# Mutating a minibinder against phosphatidylethanolamine N-methyltransferase

The target was phosphatidylethanolamine N-methyltransferase from Cereibacter sphaeroides.

Target sequence: MELDAVSRSYKRWAIYDFSFGKVSESPRRRTAAHVNARGGRVLEVGVGTGLSLPLYSHRVAVTGIDFSHEMLARAREKVEEMGLEPVKELRQMDARELDFPDETFDTVVAMFLVSVVPEPERVVSEMARVCRKGGEVVIVNHFARDKGPLAAVEKALARFENTLGWHSDFAIERVTADPRLEVVEQTPMSPGGLFTFLRFQRR

Starting minibinder, the first template: SEEEIKEYIKEAAKDIKKTLKMMEDLLDDEDKKAFKEESKFVQKIFDKYEDLDIKAYILSLQLERLDYYVFFGLADEDDEEFRRYYNRYFRRR

This is the structural model for those sequences.
């Protein structure tokens, strides 16, 4: 029975890596390519199971954090099994209180995180604090859309209230208000513009 | 190209079907019934639209639905702090 529960847990994580890995693959690759081109010290806030970690090149030194010990366990397995040299450290941490000095990182990245954490404004404020002046903060996430053809599809699917009516109301304004961060790019990403790539210059 | 996008969607839909079956096998009888009903409905919507951008969007919603069930299973485990931290978009059952 305990071994069956452990096996089911591994199968659930395998499904997550496949399903979320598929939908987020293009945004993750594009984001990682940009971060790699910048080089330097990188903080990834909310690494999850580490789907982005294999994409970082030798041009960066990556520190990753997540609140979940279980997600980090999966991420650490990937780092060990794949020999991911750019990943220098993975730490358990609440993104609302980042245990790093001001202006430590050249680039601070949150992919698919800000809509699912408490106090996203506070998380963004901490990301800005730990990003050096002249560096970049990058956020990739789904944000609320105006009504349109895709909104009609979402409405039709919302009849299954617990599983298909999620996430429709997270406003982009919740992550663009920090005075230290100037939006320098806002680009829709595949698939179907589901995600938005937000790039901020740190003042 | 349009041909490359069409082939990608075809392969993704095929892979998603296999993954849906894997998830069914992990769910309790009550959740399995609901999951299967949802899967059939989403498939009908997918089949209704010919626009490739809309099809891609529907496949992405199918994948996010799978992620919901992964997280729901985790929320039933011993990590109450995980549920409190990542619970803003979880739906109750």
């Amino acid at each position: 029975m305990e071994l069956d529960a452990v096996s089911r847990s591994y199968k659930r994580w395998a499904i997550y890596d496949f399903s979320f890995g598929k939908v987020s693959e293009s945004p993750r690759r594009r984001t990682a390519a940009h971060v790699n081109a910048r080089g330097g010290r990188v903080l990834e806030v909310g690494v999850g199971t580490g789907l982005s970690l294999p994409l970082y090149s030798h041009r960066v030194a990556v520190t990753g954090i997540d609140f979940s010990h279980e997600m980090l366990a999966r991420a650490r397995e990937k780092v060990e099994e794949m020999g991911l040299e750019p990943v220098k450290e993975l730490r358990q941490m609440d993104a609302r209180e980042l245990d790093f000095p001001d202006e430590t990182f050249d680039t601070v990245v949150a992919m698919f995180l800000v809509s699912v954490v408490p106090e996203p404004e506070r998380v963004v404020s901490e990301m800005a604090r730990v990003c050096r002046k002249g560096g970049e903060v990058v956020i990739v996430n789904h944000f609320a859309r105006d009504k349109g053809p895709l909104a009609a599809v979402e409405k039709a699917l919302a009849r299954f209230e617990n599983t298909l009516g999620w996430h429709s109301d997270f406003a982009i304004e919740r992550v663009t208000a920090d005075p230290r961060l100037e939006v320098v790019e806002q680009t829709p990403m595949s698939p179907g513009g589901l995600f938005t790539f937000l790039r901020f210059q740190r003042r | 190209s349009e041909e490359e996008i069409k082939e990608y969607i075809k392969e993704a839909a095929k892979d998603i079907k296999k993954t849906l079956k894997m998830m069914e096998d992990l769910l309790d009888d009550e959740d399995k019934k609901a999951f299967k009903e949802e899967s059939k409905f989403v498939q009908k919507i997918f089949d209704k639209y010919e626009d490739l951008d809309i099809k891609a969007y529907i496949l992405s919603l199918q994948l996010e639905r799978l992620d919901y069930y992964v997280f729901f299973g985790l929320a039933d485990e011993d990590d109450e702090e995980f549920r409190r931290y990542y619970n803003r978009y979880f739906r109750r059952r």

The structures and the effect of every mutation were inferred from computer predictions, not measured.

Design 1. E37→K + S60→D changed two binder residues that rested against the target's F160 and L194, respectively. All told, the variant was predicted to bind more weakly than the template. It could not be placed reliably on the target, so its contacts offered no explanation. A charged aspartate beside the oily L194 may have been costly, but the charge reversal at binder position 37 could also have mattered.

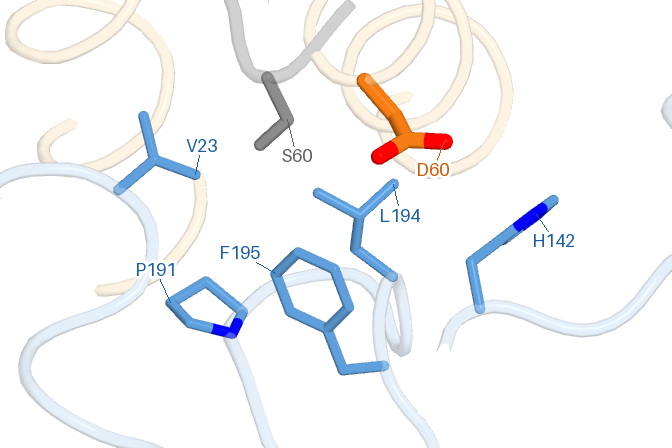
S60→D with the target's V23, P191 and L194, showing the old side chain in gray, the new one in orange and target residues in blue. These views use one predicted model apiece and draw its polar contacts as dashes; some don't hold up in repeat predictions, and the text doesn't count them.

Design 2. In T19→M + L26→M + S60→T + Y68→R, the binder's T19 had touched the target's I15 and F18, L26 had touched K11 and R12, and S60 had met L194. The binder's Y68 had leaned on T163 and hydrogen-bonded to the backbone of N162. Set against the template, the variant's predicted binding was inferior. Its position on the target was uncertain, and no single mutation could be blamed.

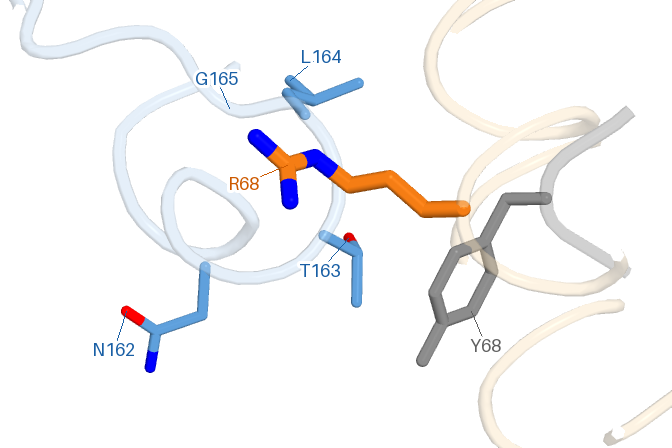
Y68→R with the target's N162, T163 and L164, the old binder laid onto the new pose.

Design 3. Y57→F + Y68→I replaced two tyrosines on the binder's third helix. Y57 had lain against the target's L150, E154 and L194, hydrogen-bonding to E154, while Y68 had engaged N162 and T163. The binder bearing this pair underperformed the template in the predictions. No dependable arrangement emerged, though losing both hydroxyls, and their hydrogen bonds, was a plausible cause.

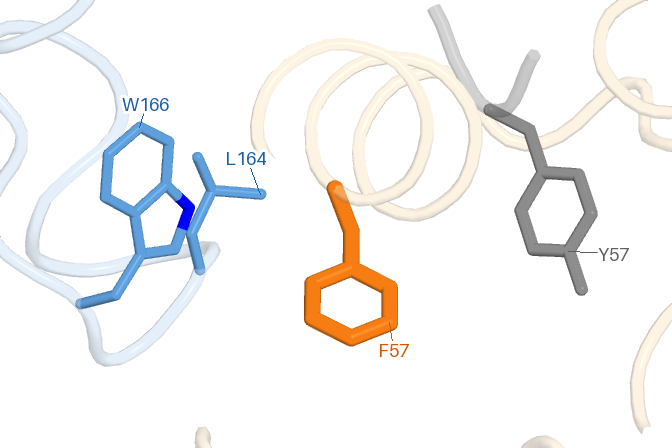
Y57→F with the target's L164 and W166, the old binder laid onto the new pose.

Design 4. M23→F + E77→N altered a binder methionine that touched the target's I15 and a loop glutamate with no consistent partner. Put simply, the pair was predicted to make the binder stick less tightly. The new contacts were unclear. Perhaps a rigid ring fitted less easily beside I15 than flexible methionine did.

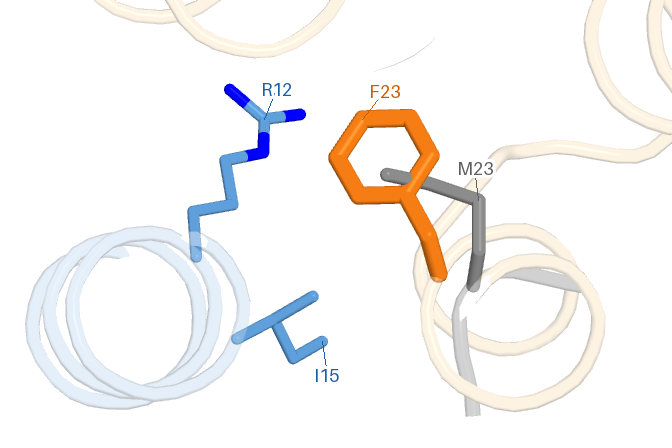
M23→F with the target's R12 and I15.

Design 5. T19→K + L26→E + Y89→H + R92→T changed the binder's first helix and tail. T19 had met the target's I15 and F18, L26 its K11 and R12, and Y89 its V116, while R92 had made no lasting contact. All told, modelled binding was weaker. The complex was too uncertain to interpret, although putting charges at two packing positions may have hurt.

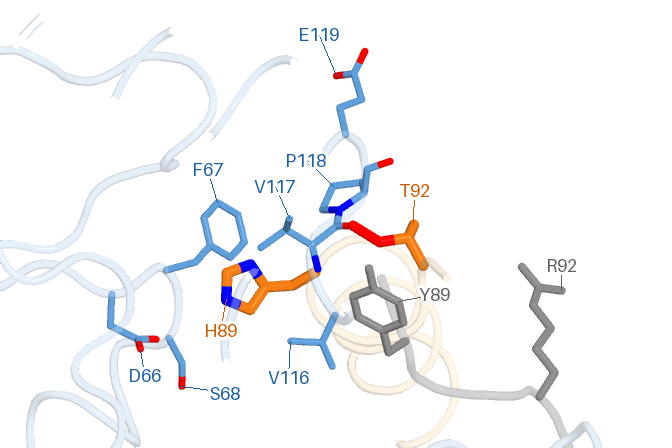
Y89→H + R92→T with the target's F67, V116 and P118, the old binder laid onto the new pose.

Design 6. Y69→S shrank a binder residue that only grazed the target's R12 and T163. Compared with the template, still the starting sequence, its computed binding was inferior. There was no trustworthy placement, and such faint original contacts did not explain the loss. The ring may have helped support the binder's own fold.

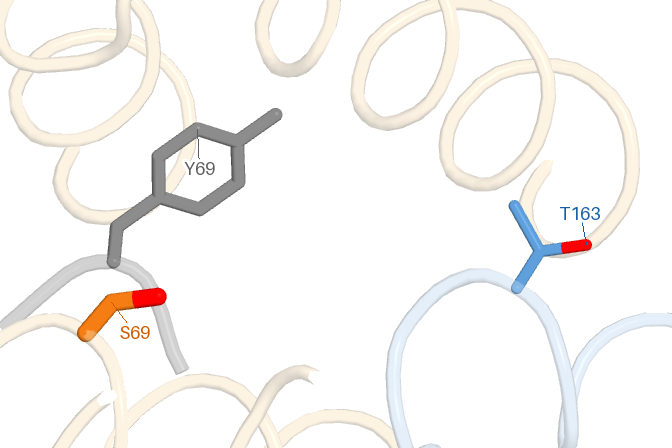
Y69→S with the target's T163.

Design 7. L63→M + R88→P replaced a binder leucine lying against the target's S19 and V23 and a tail arginine touching its V116. The binder bearing both outperformed the template by a large predicted margin and became the new template. M63 kept the same partners, while P88 met the target's P118. Elsewhere, the binder's K18 and M22 reached F18, and its D25 formed a salt bridge with K11, though its T19 left I15. Proline may have steadied the tail, or methionine may have fitted better, but neither was tested alone.

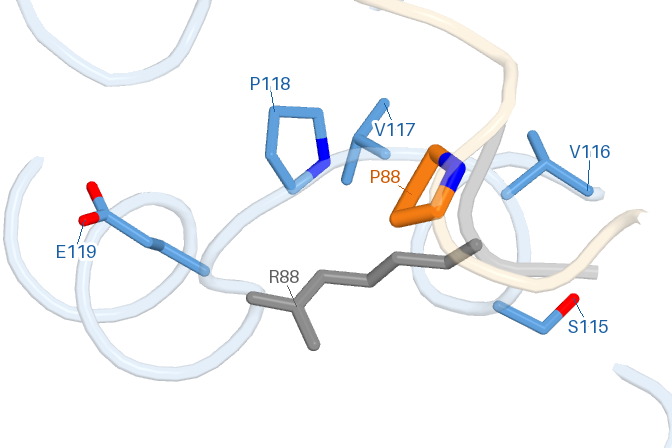
R88→P with the target's V116, V117 and P118.

Design 8. R65→I swapped out a binder arginine that sat against the target's L157 and W166. Put simply, it was predicted to make the binder stick more tightly, and it was carried forward. I65 kept both partners and added L164, while the binder's E64 gained a hydrogen bond to W166. This hydrophobic patch probably suited a nonpolar side chain better than a charge that needs water around it.

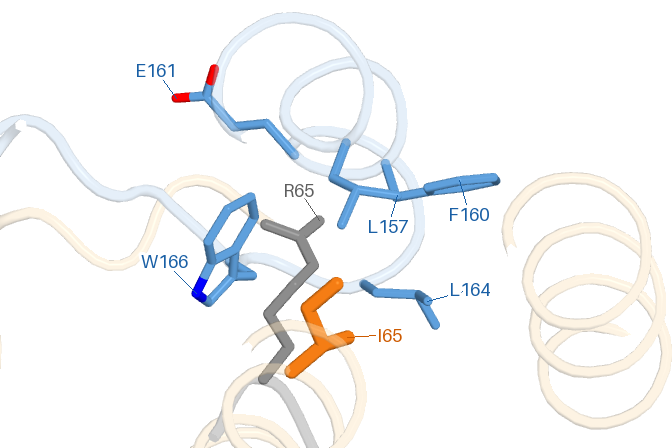
R65→I with the target's L157, L164 and W166.

Design 9. D31→Y + P88→Y put tyrosines at two binder positions that, in this template, just brushed the target's T163 and V116, respectively. All told, the variant was expected to bind far more weakly. Its contacts could not be read with confidence. Losing proline's restraint on the tail would agree with design 7, but the bulky new Y31 could also have been responsible.

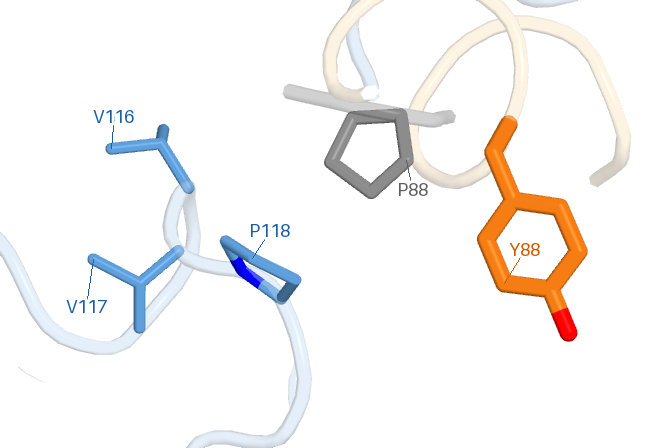
P88→Y with the target's V116, V117 and P118.

Design 10. D25→E + E38→F + F71→A + Y89→R ranged across the binder. D25 had formed a salt bridge with the target's K11, and E38 had rested on F160 and L164. F71 had touched the target's W13, Y16 and M71, and Y89 its H167, with backbone hydrogen bonds to R12 and H167, respectively. Set against the template, predicted binding was slightly superior, and all four mutations were kept. E25 and F38 retained their partners, A71 kept R12 and Y16, and R89 added a salt bridge to the target's D169. That charge pair and a better hydrophobic match at position 38 may have outweighed the packing lost at 71.

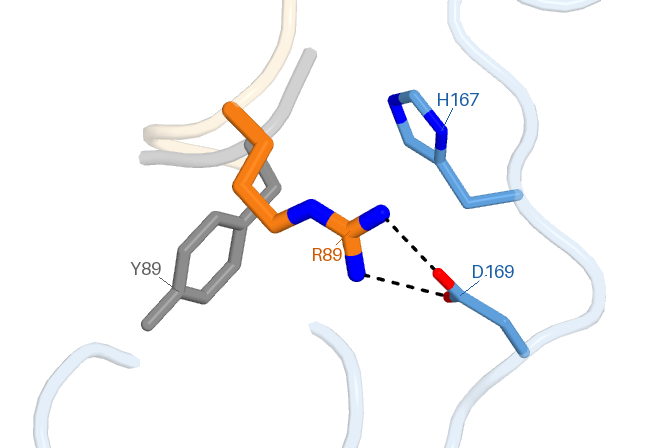
Y89→R with the target's H167 and D169.

Design 11. A71→P + D76→P introduced two prolines into the binder. A71 had touched the target's Y16 and bonded to R12 through its backbone, while D76 had only skimmed R12. The binder bearing them performed about like the template in the predictions and was not kept. P71 preserved the bond and reached the target's W13, and P76 stayed peripheral. Gains and losses elsewhere may have cancelled out.

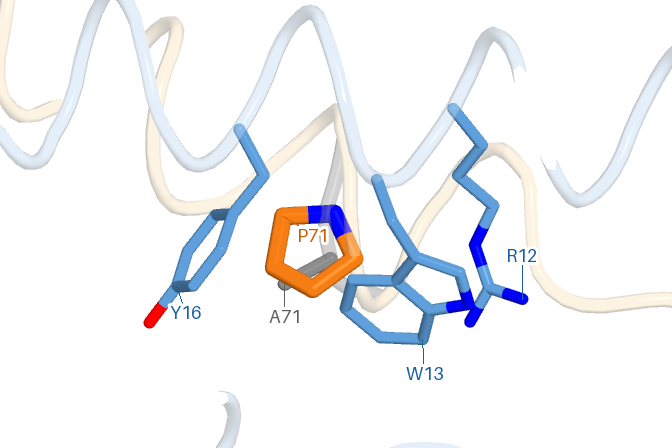
A71→P with the target's R12, W13 and Y16.

Design 12. I45→L + D67→S changed a binder isoleucine touching the target's L157 and an aspartate hydrogen-bonded to its S19 and the backbone of F20. Put simply, the modelled binder stuck more tightly, and it became the template. L45 spread across the target's V153, A156 and L157, while S67 stayed against S19 and F20 without those bonds. Broader packing may have helped, as may removing a charge whose bonds did not repay the cost of shedding water.

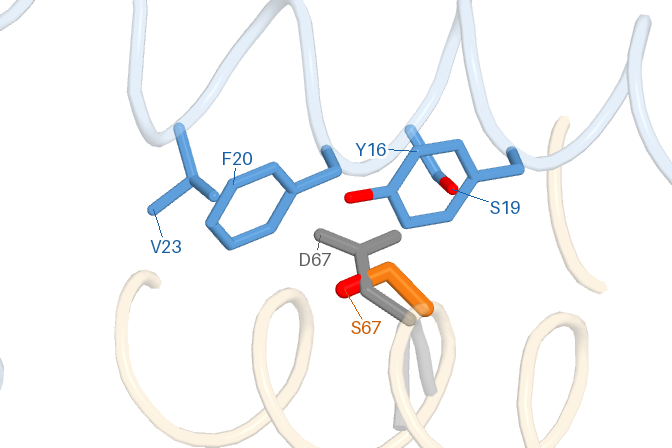
D67→S with the target's Y16, S19 and F20.

Design 13. In F38→L + S60→T + I65→V + N87→L, the binder's F38 had touched the target's F160 and L164, S60 had grazed V23, P191 and L194, and I65 had met L164 and W166. The binder's N87 had hydrogen-bonded to the backbones of V116 and G165. All told, predicted binding was little different, and the template stayed. L38 kept its partners and T60 settled against V23 and L194, but V65 lost L164 and L87 made no steady contact. The new packing may have offset those losses.

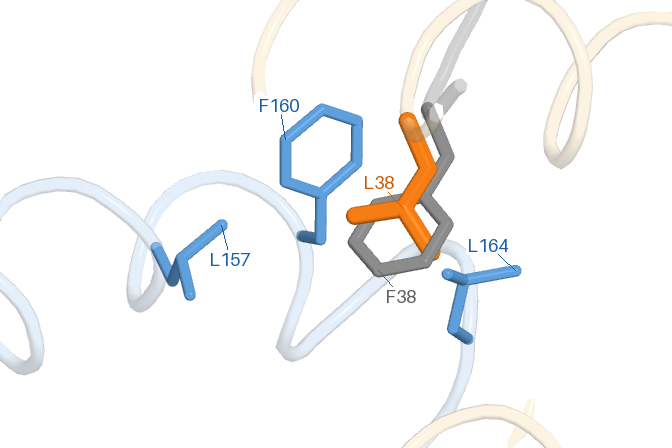
F38→L with the target's L157, F160 and L164.

Design 14. M22→L + S67→A changed a binder methionine resting on the target's I15 and the serine beside its S19 and F20. Set against the template, computed binding was essentially indistinguishable, and neither mutation was kept. L22 still met I15, and A67 added the target's Y16 to its partners, suggesting that the serine hydroxyl was dispensable.

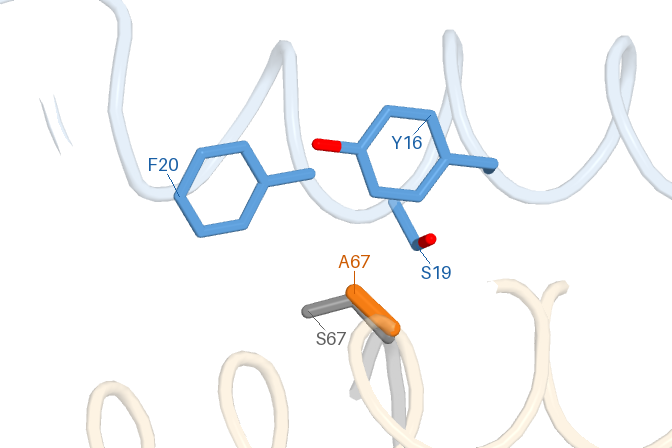
S67→A with the target's Y16, S19 and F20.

The best overall was design 12, predicted to bind far better than the start. It carried D25→E + E38→F + I45→L + L63→M + R65→I + D67→S + F71→A + R88→P + Y89→R.

Final sequence: SEEEIKEYIKEAAKDIKKTLKMMEELLDDEDKKAFKEFSKFVQKLFDKYEDLDIKAYILSLQMEILSYYVAFGLADEDDEEFRRYYNPRFRRR

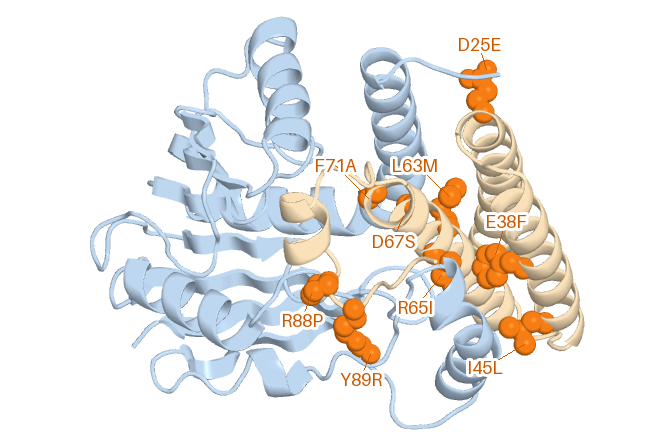
The final complex, with the target in pale blue, the binder in pale orange and side chains that differ from the start as orange spheres.

The predictions favored a binder that covered the target's hydrophobic surface from V153 to W166 with nonpolar side chains, here F38, F41, L45, L61 and I65. Isoleucine over arginine at binder position 65 was the only gain isolated by a single mutation. Against the target's I15 to V23 stretch, the best design used methionines at 22, 23 and 63 and a small, uncharged residue at 67. Its charged D15, E25 and R89 paired with the target's K22, K11 and D169, while its Y85 and Y86 lay by the target's V116 to P118 loop.

The predictions also favored keeping the binder's Y69 and, on the less certain evidence of combined mutations, its Y57, Y68 and P88. With the same caution, they argued against charges at binder positions 19, 26 and 60, and against aromatic rings at 23, 31 and 88.